# Tuning a minibinder against ammonia monooxygenase

A tryptophan near the end of the target's chain sat against three aliphatic side chains from the two helices of a 94-residue minibinder. The target was ammonia monooxygenase from Bacteroidota, or possibly one domain of it, and the site extended across its strands and loops.

Target sequence: MTKFHEIKEGVFVFHCPGCNEIHIVDSRWTFNENVNTPTISPSLLVRYRHPKGHSNKNPAPLGYSGEYVEEVCHSFIKDGAIQFLPDCTHKMAGTTVDIPDFETLHPDWKDL

Starting binder: MKLSKKEKKKIKKKFKKKVKDFLIDFLAAKYDDDDITITKEKPYFTIKIDKNGNNVIIKITKTNPGLGKKEDVIFVLTKDEAAKFIKILDKLLQ

Here is the predicted structure of the unmutated complex.
């Protein structure tokens, strides 16, 4: 059972259930050094914008000048749970859920 | 000439480091470098895969559409290394 997967000394990844994406944590955060029940401080804020309706599978063209969407994932990670703040743009905003086991969801990473 | 167990382990360690460094950079591209609070355009990554004998060439193109920027990263891998890396990339680029 590993919620935080160490990819490099002091650099960890985990699966965010709100974004359904992998997030990265490094020495900018204070970490209780428990990969099974991680706690970090301060909060984690992932914030970016992207062309509306586009993705890696359907990328926007170079010189795109259309509409953008801002994505926000703002959370506290404590004792192996992730608490999403109300400003998240995903549907888990304002909820607290357990962080899933990383290697179960991403088995190809265990040799990394 | 045969490679020793230590030499084989060193070669595998170099491959793992190169993949890890790319994955760290890829995941950090959603953040503005060392600042966890700045709004930034999410880049797109696209992949071209070619074979050259016993090697697989993976070209990953990072595109920032709004900025009109494009840059490439090229991997030359064995078939076994490429198979492992392609599985990771396929999930990341969903």
């Amino acid at each position: 059972m590993t919620k935080f997967h160490e990819i490099k000394e002091g650099v960890f990844v985990f699966h965010c259930p709100g974004c359904n994406e992998i997030h990265i944590v490094d020495s900018r955060w204070t970490f209780n050094e428990n990969v099974n029940t991680p706690t970090i401080s301060p909060s984690l804020l992932v914030r970016y914008r992207h062309p509306k309706g586009h993705s890696n599978k359907n990328p926007a063209p170079l010189g795109y000048s259309g509409e953008y969407v801002e994505e926000v994932c703002h959370s506290f990670i404590k004792d192996g749970a992730i608490q999403f703040l109300p400003d998240c743009t995903h549907k888990m905003a304002g909820t607290t859920v357990d962080i899933p086991d990383f290697e179960t969801l991403h088995p190809d990473w265990k040799d990394l | 000439m045969k490679l020793s167990k230590k030499e084989k382990k060193k070669i595998k360690k170099k491959f793992k480091k190169k993949v890890k460094d790319f994955l760290i950079d890829f995941l950090a591209a959603k953040y503005d470098d060392d600042d966890i609070t700045i709004t930034k355009e999410k880049p797109y990554f696209t992949i071209k895969i070619d074979k050259n004998g016993n090697n697989v060439i993976i070209k990953i193109t990072k595109t920032n559409p709004g900025l009109g920027k494009k840059e490439d990263v090229i991997f030359v891998l064995t078939k076994d290394e490429a198979a492992k890396f392609i599985k990771i990339l396929d999930k990341l680029l969903q």

Each mutant was built on the best design so far, called the template, and every mutation was in the binder. All structures and binding effects came from evaluating computer models of the interface, and none was measured.

1. K30A and P65I came together. K30 had formed a salt bridge with target E21, hydrogen-bonded to I22's backbone and leaned on Y48; P65 had touched target A60 and made backbone bonds with G63 and Y64. The mutant was predicted to bind far less avidly than the template. No reliable pose emerged, and although losing the salt bridge may have hurt, either mutation could have been responsible.

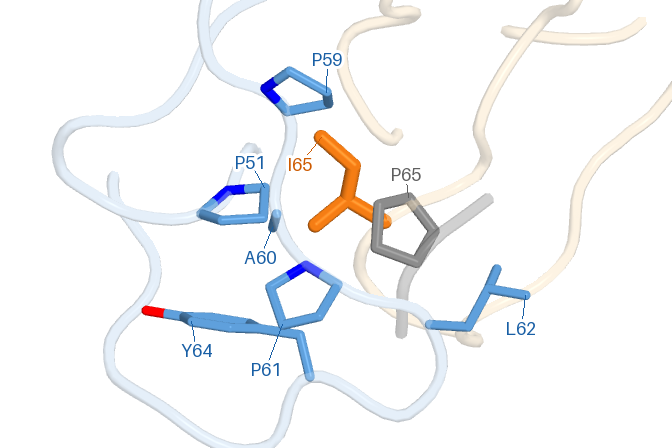
P65I overlaid on the template's pose near target A60, L62 and Y64, with the old side chain gray, the new one orange and the target blue. Only one of the repeated predictions is pictured each time, with dashes for its possible hydrogen bonds; the description keeps to bonds found in a majority of the models.

2. Y31I replaced a loop tyrosine resting against target I24 and V46. When introduced into this binder, it severely impaired predicted binding. The model could not settle on a placement, so the cause remained unclear; isoleucine may have fitted poorly where the flat ring had been.

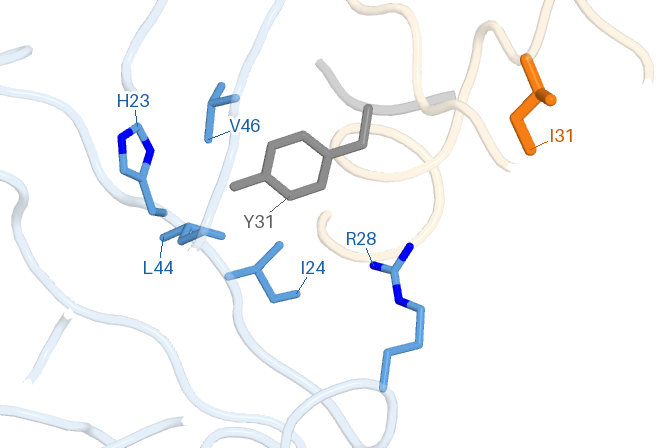
Y31I overlaid on the template's pose beside target I24, L44 and V46.

3. V19A and L23I altered the first helix, where V19 had grazed target L112 and L23 had nestled against target I7 and W109. The computed effect on binding was strongly unfavorable. The complex was too uncertain to inspect, but a smaller side chain at 19 or a differently branched one at 23 could have loosened hydrophobic packing.

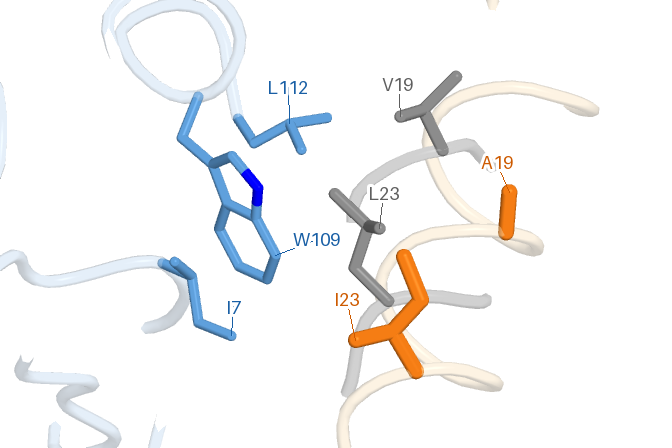
V19A and L23I with target I7, W109 and L112.

4. L27Y and K40Y introduced two tyrosines. L27 had lain against target I22 and I24, while K40 had paired its backbone with target R49. This mutant was expected to bind much more loosely. It had no dependable pose, leaving crowding by either ring as only a guess.

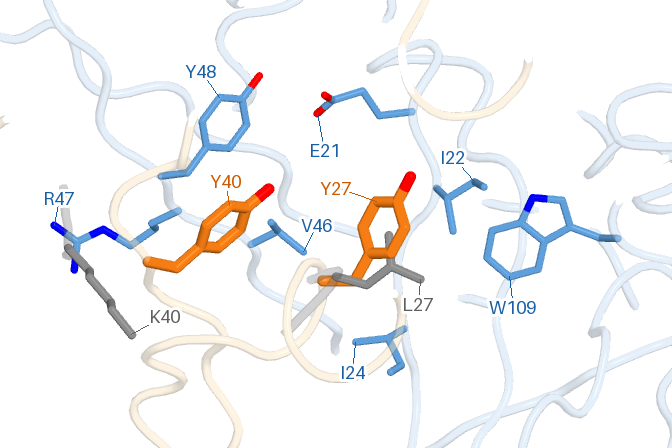
L27Y and K40Y among target I22, I24, R47 and Y48.

5. Y44S shrank a residue that had spread across target P51, H54, S55, N56, P59 and A60 and hydrogen-bonded to H54's backbone. Checked in silico, it looked like a major downgrade. No convincing complex formed, plausibly because serine was too small to cover that target loop.

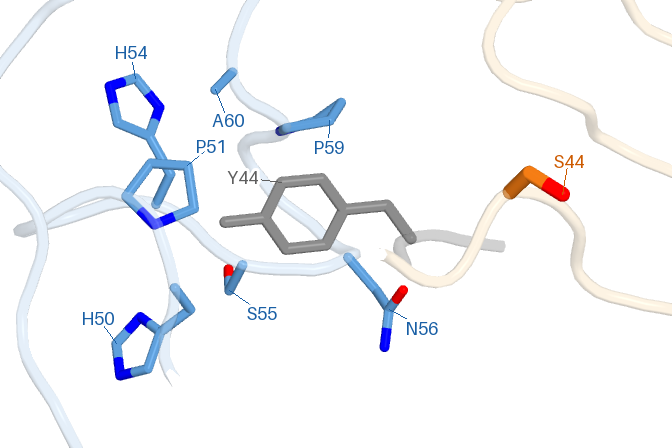
Y44S overlaid on the template's pose near target P51, H54, N56 and P59.

6. F45Y and G68D changed a residue whose backbone had bonded to target N56 and another that had skimmed target L62 and G63. Set against the template, the mutant was a far weaker binder in the model. Its placement was unresolved, so neither the added hydroxyl nor the new charge could be blamed.

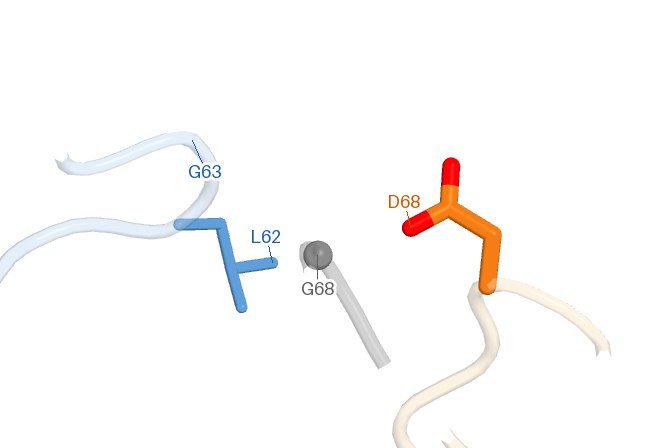
G68D overlaid on the template's pose next to target L62 and G63.

7. I36K and K91G replaced a loop isoleucine touching target W29 and a second-helix lysine that had just reached target L105. The mutant was predicted to bind more avidly and became the template. K36 held no lasting contact, and G91 only brushed target I22, H106 and W109. However, binder L27 now met target W109, and binder I88 hydrogen-bonded to it through the backbone. A closer fit around the tryptophan may explain the gain, though neither mutation was tested alone.

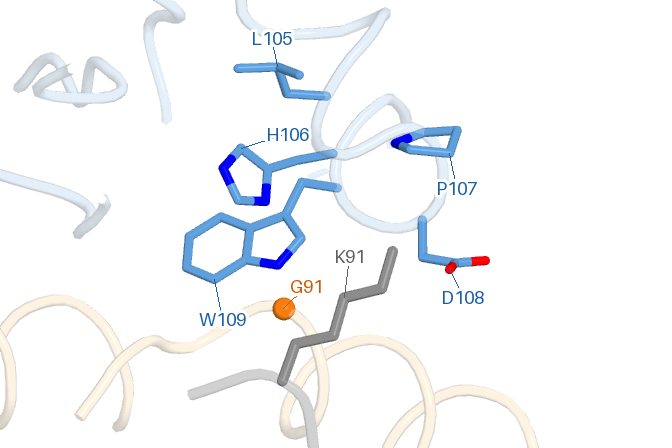
K91G beside target L105, H106 and W109.

8. K36P and T63G involved two lightly engaged positions: K36 had no regular partner, and T63 had grazed target L62. Together they had essentially no effect on predicted binding and were not kept. Neither new residue held on to the target. Binder K30 lost its salt bridge while binder Y44, N64 and L93 gained contacts, so the changes may have offset each other.

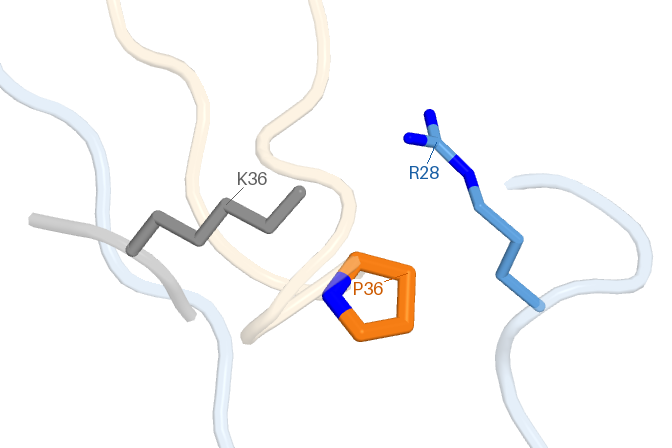
K36P near target R28, with the template overlaid on the mutant's pose.

9. Y44L and L92P changed the tyrosine covering the target's P51–A60 loop and a helical leucine touching target W109. The computed effect was unfavorable. L44 still reached target S55, N56 and P59, but not P51, H54 or A60, while P92 stayed against the tryptophan. Reduced loop coverage, proline's tendency to disrupt helices, or both could account for the loss.

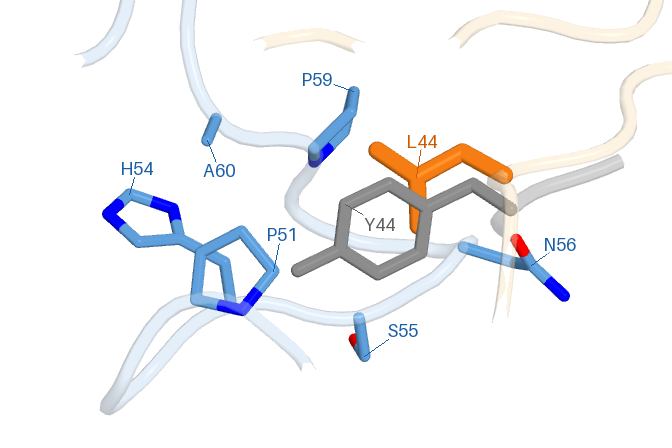
Y44L against target P51, H54, S55, N56, P59 and A60.

10. A28F and I88E affected both helices. A28 had scarcely reached target I24, whereas I88 had sat among target D108, W109 and L112. The mutant was expected to bind far more loosely. No trustworthy pose was found. Glutamate would probably be unwelcome beside an aspartate and two hydrophobic residues, but the bulky phenylalanine could also have interfered.

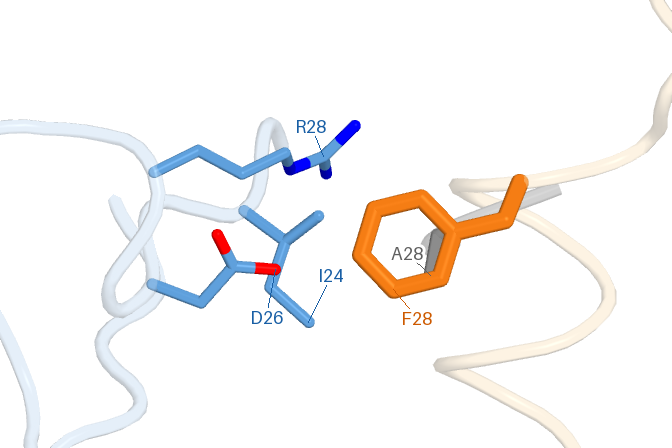
A28F overlaid on the template's pose by target I24, D26 and R28.

11. L23M swapped the leucine against target I7 and W109 for a longer, more flexible side chain. In silico, it looked like a downgrade. M23 kept both partners and added target L112, but binder L27 lost its contact with W109 and binder I88 lost its hydrogen bond there. Methionine seemed to reach farther at the expense of its neighbors' fit.

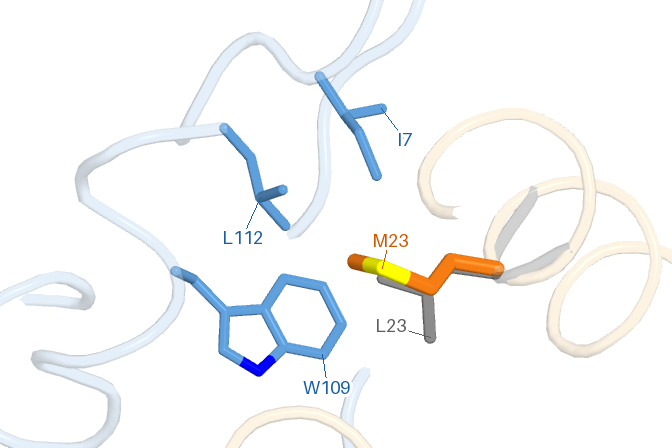
L23M with target I7, W109 and L112.

12. K16N shortened a lysine that had hydrogen-bonded to the backbone of target D111. Compared with the template, it was modelled as a roughly equivalent binder and was not carried forward. N16 only skimmed target D111 and L112, and binder K20 lost its bond to target I7. Closer packing of binder V19 against target L112 may have compensated.

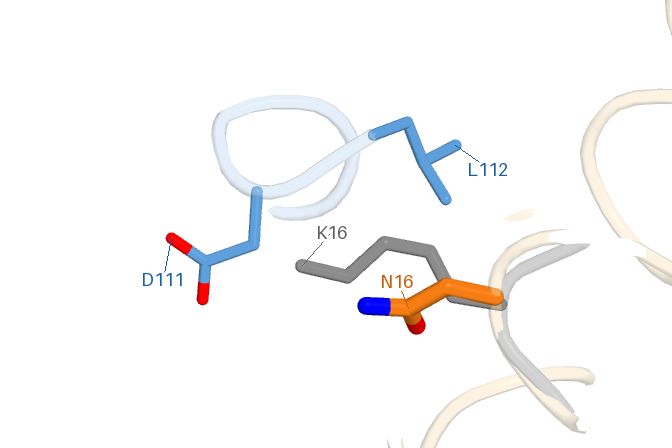
K16N beside target D111 and L112.

13. Y31T removed a ring that now contacted target I24, L44 and V46 and hydrogen-bonded to I24's backbone. The mutant was predicted to bind about as the template did, so the template stayed. T31 made only glancing contact with target I24, R28 and L45. The ring thus appeared dispensable here. The contacts did not explain why isoleucine had fared so much worse, although it was tried on a different template.

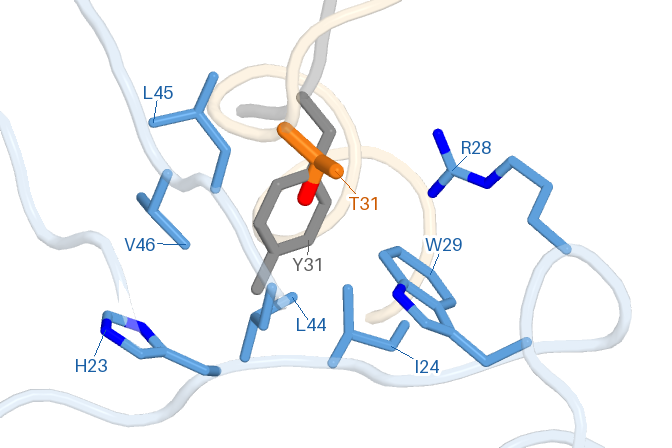
Y31T among target I24, R28, L44, L45 and V46.

14. G66K added a long, charged side chain to a loop position that had brushed target Y64 and Y68. It improved predicted binding and joined the template. K66 itself found no steady partner, but the pose shifted. Binder A28, K30 and D35 engaged target R28, while K30 gave up its bonds to target E21 and I22. The benefit was probably indirect, perhaps arising from an altered loop shape.

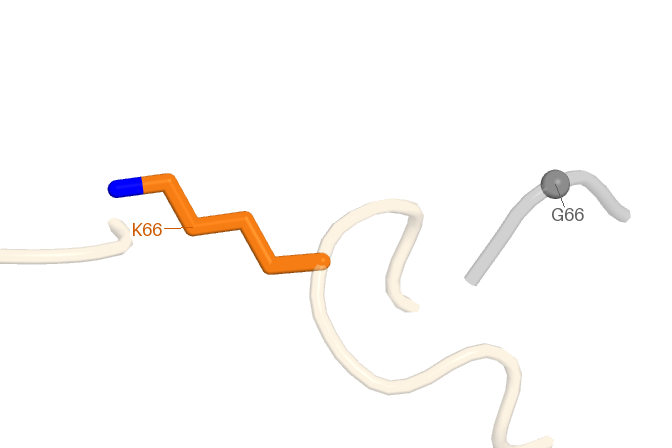
G66K with the previous template overlaid on the new pose and no target residue near enough to draw.

15. K42G stripped a strand lysine that had formed a salt bridge with target E21, touched H50 and N56, and paired with R49's backbone. The computed effect was strongly unfavorable. G42 kept only the backbone bond, and binder Y44 also lost its hold on target E21. The missing charge and packing, along with glycine's flexibility, likely weakened this region.

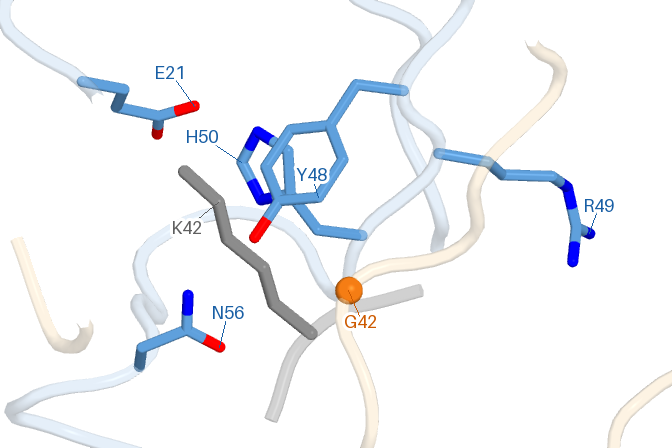
K42G with target E21, R49, H50 and N56.

16. K42A cut the same lysine, the partner of target E21, back to a methyl group. The mutant was expected to bind more loosely than the template. A42 lacked the salt bridge but retained the backbone bond and touched target Y48 and H50. That packing and a stiffer backbone may explain why alanine cost less than glycine.

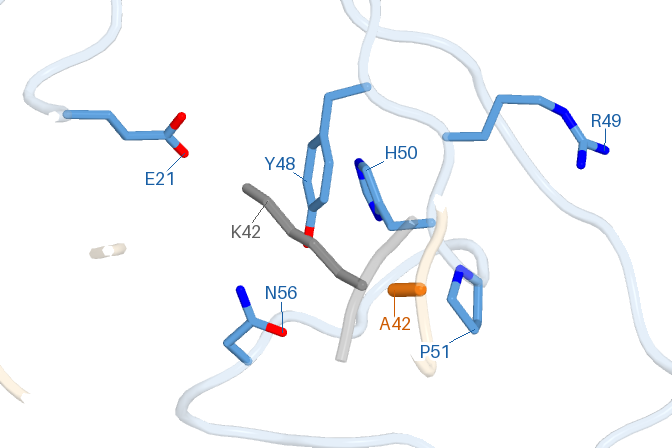
K42A with target E21, Y48, R49 and H50.

The best design was mutant 14, which carried I36K, G66K and K91G. It had a confidently modelled interface and was predicted to bind far better than the starting binder.

Final binder: MKLSKKEKKKIKKKFKKKVKDFLIDFLAAKYDDDDKTITKEKPYFTIKIDKNGNNVIIKITKTNPKLGKKEDVIFVLTKDEAAKFIKILDGLLQ

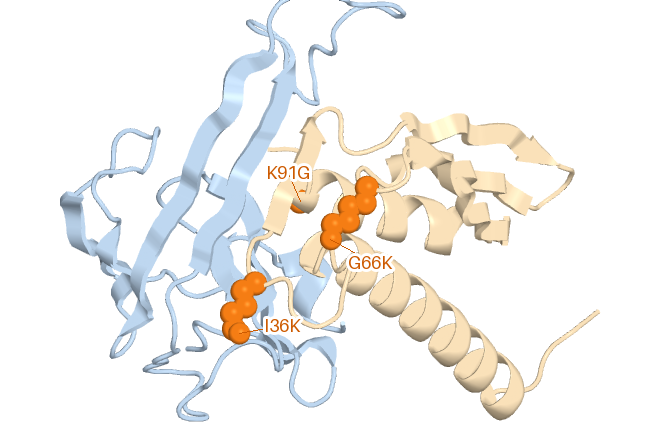
The final complex, with the target pale blue, the binder pale orange and the side chains changed from the start as orange spheres.

For this target, the predictions favor aliphatic side chains at binder positions 23, 24, 27, 88 and 92, covering the hydrophobic surface around target W109, I7 and I22. Leucine fitted position 23 better than methionine. They also favor a binder strand whose backbone, at 38, 40 and 42, pairs with target L45, R47 and R49. Lysine at 42 and a large tyrosine at 44 complete the interface at target E21 and N56.

The clearest things to avoid are small residues at binder positions 42 and 44. Paired mutations also cast suspicion on aromatics at 27 or 28, an acid at 88 and proline at 92. Both predicted gains came from changing peripheral positions while leaving the core side chains in place.